Q: An arginine sits on a strand of this target, at a site that also takes in a helix and nearby loops. What is the protein, and what is set against it?

A: The target is a Cys-tRNA(Pro)/Cys-tRNA(Cys) deacylase from Pseudomonadota, and the binder is a nanobody.

Q: Then take this as the target sequence: MTPATKALERAGKAYRTIEVDDYQGAARQARLAEQLGVTMDAVFKTLVARLDDVDLAIAVVPIGRDLNLKALAALAGRKKAAMAQADEAQAATGYVLGGISPLGHRRRLPVFADESLRDHAQVFVSAGRRGLELALTPDDLVACSQARLGSLAR

And this as the starting nanobody: QVQLQESGGGLVQAGGSLRLSCAKSGRGYIVFAMGWFRQAPGKEREFVAAIFAADGSTNYADSVKGRFTILRDKGMNTAYLQMNSLEPEDTAVYYCAAIMSTVGSKTARLFWGQGTQVTVSS

In silico complex, binder last:
Amino acid sequence: MTPATKALERAGKAYRTIEVDDYQGAARQARLAEQLGVTMDAVFKTLVARLDDVDLAIAVVPIGRDLNLKALAALAGRKKAAMAQADEAQAATGYVLGGISPLGHRRRLPVFADESLRDHAQVFVSAGRRGLELALTPDDLVACSQARLGSLAR
Amino acid sequence: QVQLQESGGGLVQAGGSLRLSCAKSGRGYIVFAMGWFRQAPGKEREFVAAIFAADGSTNYADSVKGRFTILRDKGMNTAYLQMNSLEPEDTAVYYCAAIMSTVGSKTARLFWGQGTQVTVSS
């Protein structure tokens, strides 16, 4: 059980966790998708950004693409966004980098997700620790995270 | 106890076809997805195709789209890989894989078969 799986249980949403090997090499993203039996487009990473140097926000984008910080700021109605520092990301979410889930954060954080999330019957995100992935529908992910969707990947 | 067993590999000329089968044996497991990976000599294992139990949706590697088709039986006890228009670069050991859990568990993991050799000659 992780904070993310507990959040899904409380919401009565169906999900599956999948144990995977935690690769650290250059092919890490491809090896993750390989173990899940999907293309990298169906696997999403969870990033923490700071908006206008003040507020933290969660961004969910495909693992093989980069976060478009200008697009994030615009979707959030803010002037600018930058990647959060490791300590503040971990303190705010309650997770360790490399295992941040879009669900079950220590603090309430706004969530923004790339609209390609809805292109898949199932999506894969971290369950909240390295080597553990969540599989669930994009509708349930959006419902539980309250994610706002937009074009966030480049 | 659960096992995955591939069959249908062999030698085929370029332009030819093969159908691989992967049979799951054993009970007490729920299959969520079955798929195929391949590993050519000197290369890393790569994804080929997968089919999901819940909705029958499929995913393919770009290198095989339009040439390979993944199929399943209704019970997800057998998956098939129909390989058409084979090229020498398709030569590899093909591994069946399945994402499965024991009944009642919400945690699944990836299980692997033993592999079957496919050789495409020019």

A: Residues are numbered sequentially along each chain, without an antibody scheme. All structures and binding changes here are computed, and none is measured at the bench. Each round edits the parent, meaning the best design so far. The starting nanobody has no reliable placement on the target.

Q: Does I99L, in CDR3, hurt binding?

A: No, predicted binding is essentially unchanged. The edit trades one branched hydrocarbon for another, and neither version docks convincingly, so there are no contacts to compare. Ile99 stays.

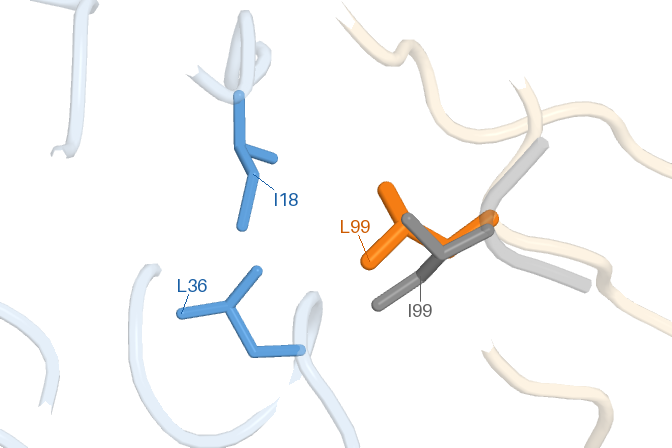
I99L near target Ile18 and Leu36, with the old side chain gray, the new one orange and target residues blue. Here and below, any dashes link polar atoms that lie close in one sampled model; the text follows the consensus of the predictions, so the two can differ.

Q: How does A108T, also in CDR3, rate?

A: Harmful, most likely. Threonine adds bulk and a hydroxyl, but the docking is uncertain before and after, so contacts cannot explain the predicted loss. Ala108 stays.

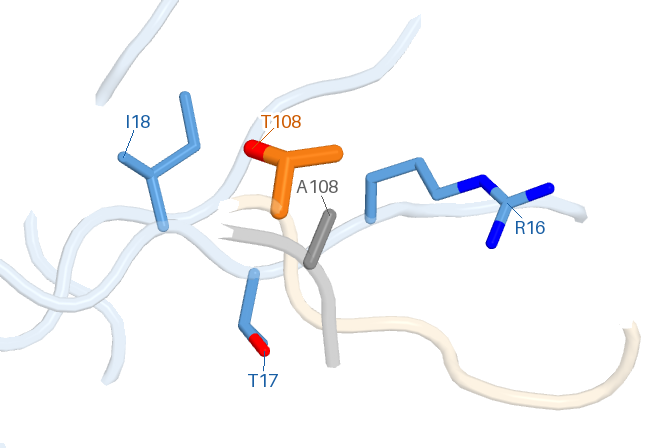
A108T near target Arg16, Thr17 and Ile18.

Q: Is the A33Q/A54D variant a stronger binder?

A: Yes, it is predicted to be far stronger, and a well-defined pose appears. Gln33 in CDR1 hydrogen-bonds to the target's Arg16 and to the backbone of its Leu36. Asp54 in CDR2 hydrogen-bonds to target Gln122. Both edits put polar groups where alanine offered only a methyl, but they arrive together, so neither can claim the gain alone. This becomes the parent.

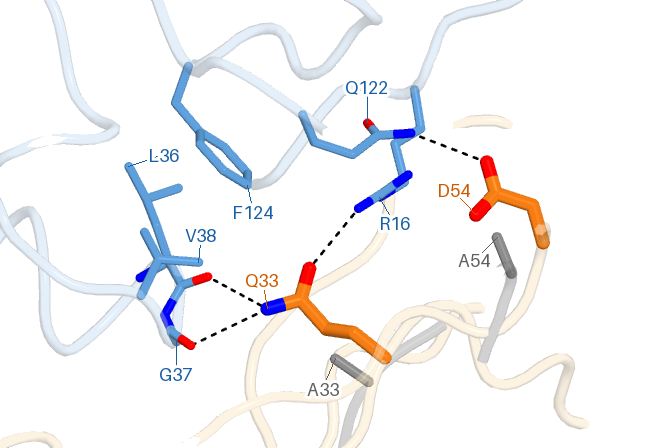
A33Q/A54D with target Arg16, Leu36, Gly37, Val38, Gln122 and Phe124.

Q: Does Q33E hurt binding?

A: Yes, badly, in the prediction. Both of Gln33's hydrogen bonds go, and glutamate only grazes target Leu36 and Gly37. The pose moves, parting the binder's Phe37 from target Gly37 and its Phe47 from target Val38 and Thr39. Glutamine's amide can donate a hydrogen bond to a backbone carbonyl, while a carboxylate cannot, which may be the difference. Gln33 stays.

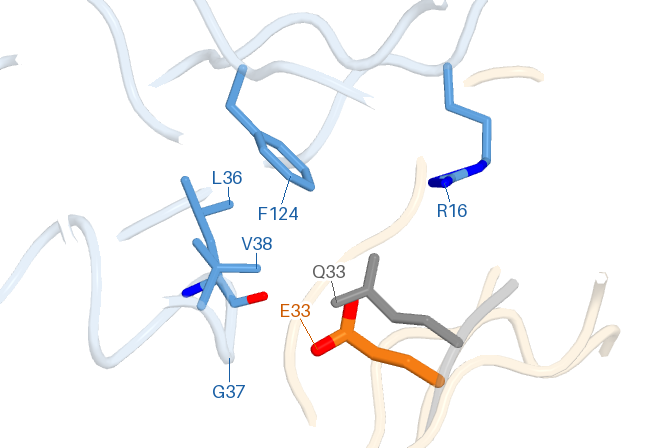
Q33E with target Arg16, Leu36, Gly37, Val38 and Phe124.

Q: What is the verdict on T107H, in CDR3?

A: Probably beneficial. Threonine hydrogen-bonds to target Thr17 and only rests against Glu19, whereas histidine hydrogen-bonds to both, plausibly through its longer reach and two ring nitrogens.

The pose also shifts. The binder's Phe47 trades target Val38 for Glu34, and its Ala50 and Asn59 meet target Gly37. Its Phe37 leaves that glycine, and its Arg45 loses a salt bridge to target Glu34. The predicted gain may owe something to this rearrangement. His107 joins the parent.

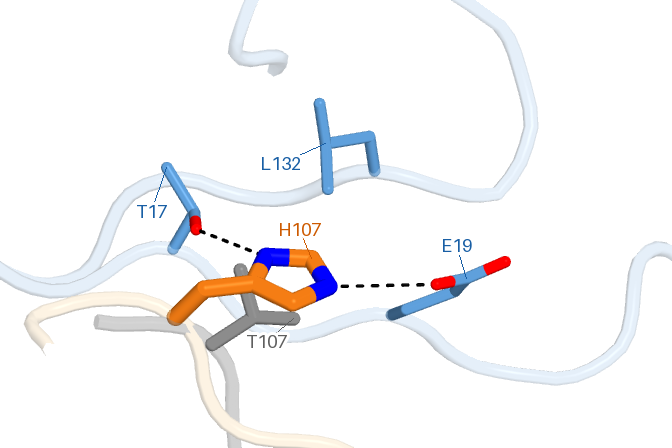
T107H with target Thr17, Glu19 and Leu132.

Q: Does I99R make a stronger binder?

A: No, it is predicted to be much weaker. In this parent, Ile99 nestles against target Ile18 and Leu36, and with arginine no dependable pose remains. A long, charged side chain probably suits that hydrophobic patch poorly. Ile99 is kept.

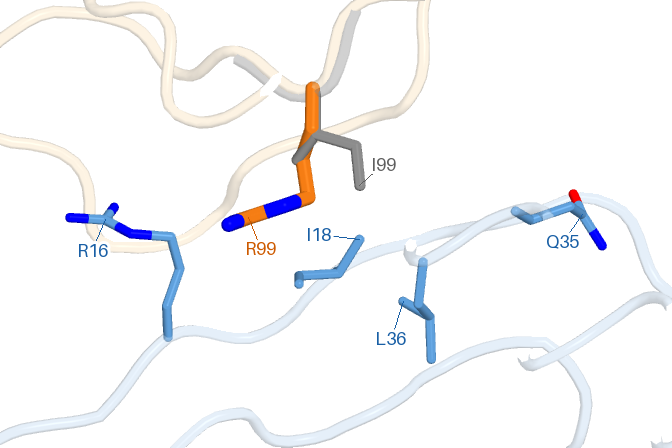
I99R laid onto the earlier design's pose, with target Arg16, Ile18, Gln35 and Leu36.

Q: Does N59F, in CDR2, harm binding?

A: Yes, the modelled loss is large. Asn59 hydrogen-bonds to the backbone of target Gly37, which a phenyl ring cannot do. Phenylalanine touches target Thr39 and Ala42 instead, while the binder's Ala50 loses target Gly37 and its Ala108 loses target Arg16. The new hydrophobic contact apparently fails to repay those losses, and Asn59 stays.

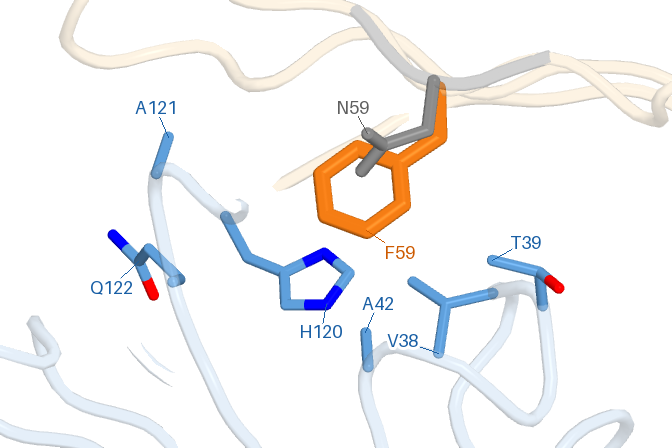
N59F, with the old binder laid onto the new pose, near target Val38, Thr39, Ala42, His120, Ala121 and Gln122.

Q: How would you rate K106Y, in CDR3?

A: Very harmful, most likely. Tyrosine preserves lysine's contact with target Tyr15 and the backbone hydrogen bond to Thr17, but gives up the salt bridge to Glu9. The binder's Ala50 also slips off target Gly37. The positive charge seems to be what matters here, and Lys106 remains.

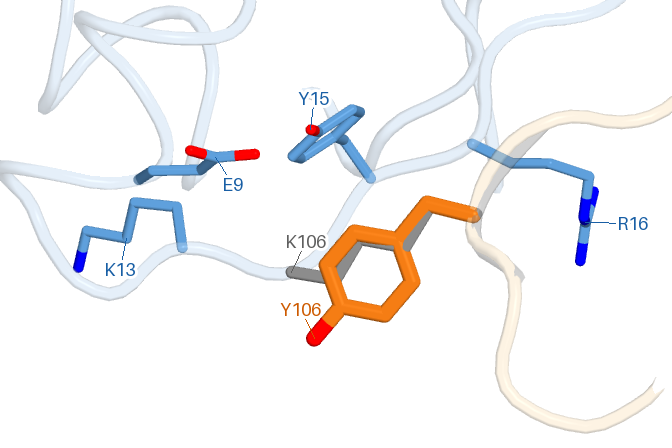
K106Y with target Glu9, Lys13, Tyr15 and Arg16.

Q: Is the L110I variant, another CDR3 change, a stronger binder?

A: No, it is expected to be weaker. Both residues touch target Gln35, but leucine's backbone hydrogen bond to target Glu19 disappears. The binder's His107 gains packing against Glu19, while its Ala108 loses target Arg16. Isoleucine branches closer to the main chain, and that change of shape may unsettle the loop's fit along the target strand. Leu110 stays.

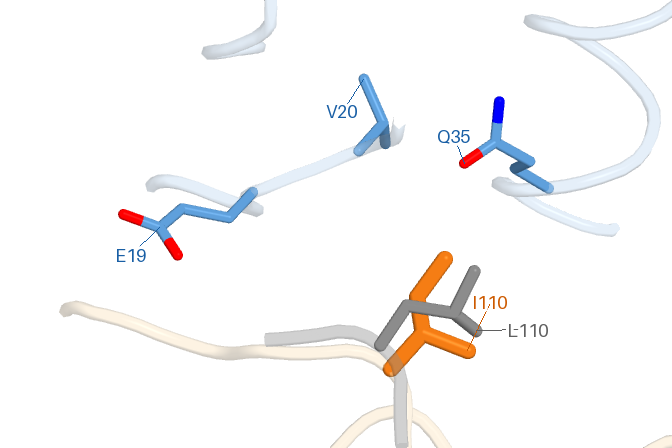
L110I with target Glu19, Val20 and Gln35.

Q: Does Q33L/L110R hurt binding?

A: Yes, the prediction falls sharply. No trustworthy pose survives to replace Gln33's bond to the backbone of target Leu36, or Leu110's contacts with target Glu19 and Gln35. One edit removes an amide and the other introduces a charge, and this round cannot divide the blame. Neither is kept.

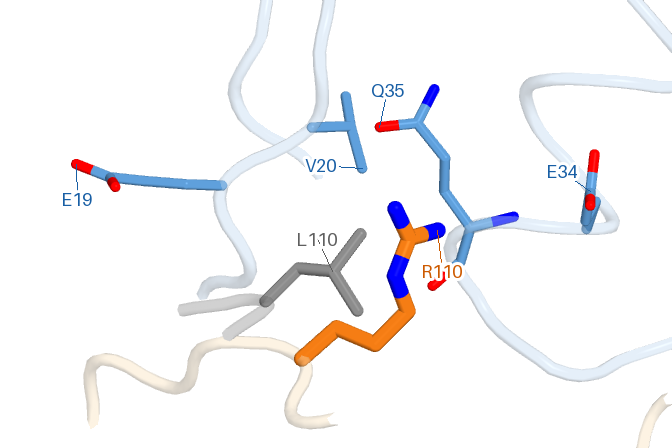
The L110R edit of this pair, with target Glu19, Val20, Glu34 and Gln35.

Q: How does A50Y, in CDR2, rate?

A: Beneficial, most likely. Alanine touches only target Gly37. Tyrosine keeps that contact, lies against target Gln35 and hydrogen-bonds to its backbone. Glycine has no side chain, which probably leaves room for a flat ring to approach the end of this helix. Tyr50 enters the parent.

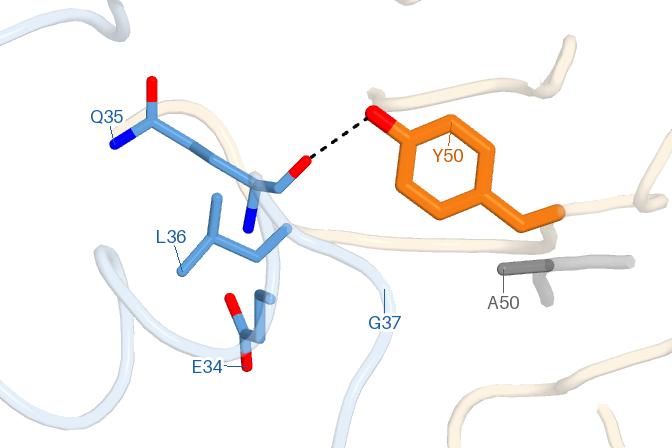
A50Y with target Glu34, Gln35, Leu36 and Gly37.

Q: Does L110R on its own give a stronger binder?

A: No, a much weaker one is predicted. In the current parent, Leu110 fits against target Val20 and Gln35 and bonds backbone to backbone with Glu19. With arginine, the nanobody has no convincing placement. Despite the target's nearby glutamates, the spot seems to call for leucine's compact, nonpolar shape. This edit is damaging without Q33L, whose own effect remains unknown. Leu110 is retained.

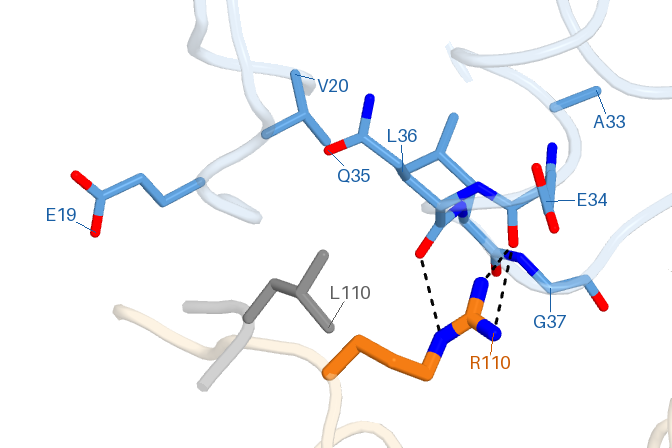
L110R with target Glu19, Val20, Ala33, Glu34, Gln35, Leu36 and Gly37.

Q: Is Y50E bad for binding?

A: Yes, severely, as modelled. Tyrosine's contacts with target Gln35 and Gly37 give way to an unresolved pose. Even alanine supports docking here, so losing the ring is unlikely to be the whole reason. A negative charge near target Glu34 and the helix's terminal carbonyls is probably unwelcome. Tyr50 stays.

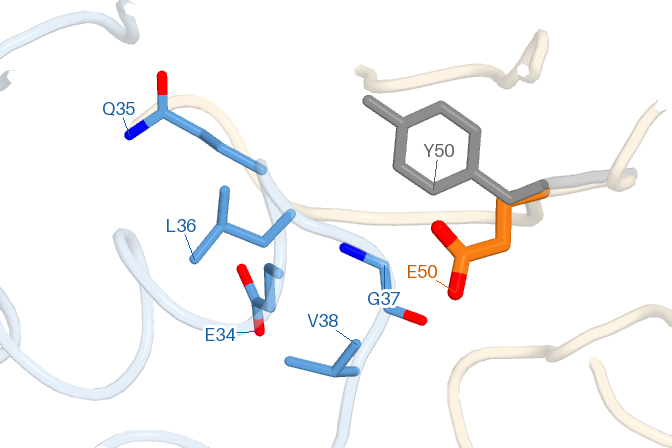
Y50E laid onto the earlier design's pose, with target Glu34, Gln35, Leu36, Gly37 and Val38.

Q: What rating does F32I, in CDR1, get?

A: Neutral, most likely. Both side chains lean on target Arg16, suggesting that hydrophobic bulk is enough and the aromatic ring is dispensable. The parent keeps Phe32.

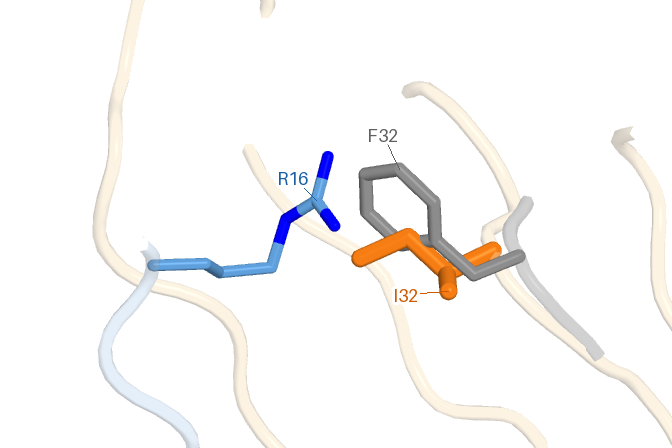
F32I with target Arg16.

Q: Is the L110F variant a stronger binder?

A: No, its predicted binding is far weaker. Phenylalanine retains the backbone bond to target Glu19 and the contact with Gln35, but loses Val20. That one contact hardly explains so large a drop. Taken with isoleucine and arginine, it suggests a position that is particular about shape. Leu110 stays.

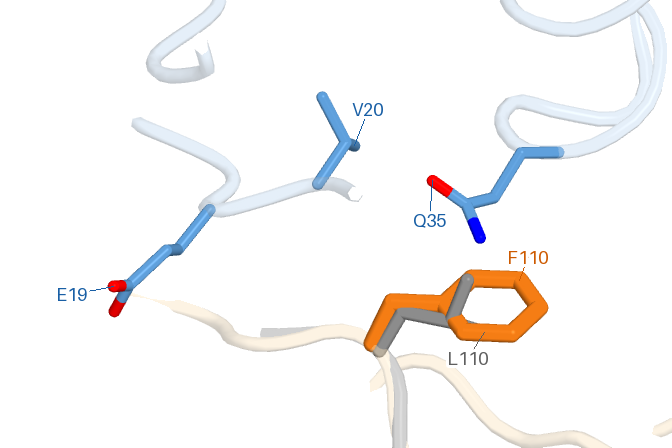
L110F with target Glu19, Val20 and Gln35.

Q: Which design comes out best overall?

A: The one carrying A33Q/A50Y/A54D/T107H, which has a confidently modelled interface and is predicted to bind far better than the start. Its sequence is: QVQLQESGGGLVQAGGSLRLSCAKSGRGYIVFQMGWFRQAPGKEREFVAYIFADDGSTNYADSVKGRFTILRDKGMNTAYLQMNSLEPEDTAVYYCAAIMSTVGSKHARLFWGQGTQVTVSS

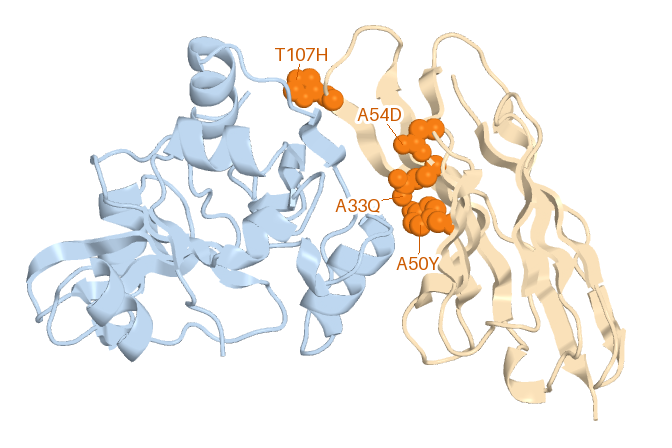
The final complex, with the target pale blue, the binder pale orange and side chains that differ from the start as orange spheres.

Q: What does this target want from a binder?

A: The predictions favor a CDR3 that runs along the target's strand from Arg16 to Glu19, held by backbone hydrogen bonds from binder residues 105, 106, 108 and 110. Along that loop, they prefer a positive charge at 106 for target Glu9, histidine at 107 for Thr17, and leucine at 110 for Val20 and Gln35. A hydrophobic residue at 99 covers target Ile18, and alanine does better than threonine at 108, though that comparison lacks a reliable pose.

At the target's helix end, they favor neutral side chains that can hydrogen-bond to backbone: Gln33 for target Leu36 and Tyr50 for target Gln35. Position 32 accepts phenylalanine or isoleucine against target Arg16. The framework helps too, with Phe37 and Phe47 against target Glu34, Glu44 paired with target Arg31, and Trp112 bonded to target Asp21. Asp54 and Asn59 are carried along, though neither shows a contact in the final model.

The predictions argue against glutamate at 33 or 50, arginine at 99 or 110, aromatic replacements at 59 or 106, and even hydrophobic substitutes, isoleucine or phenylalanine, for Leu110.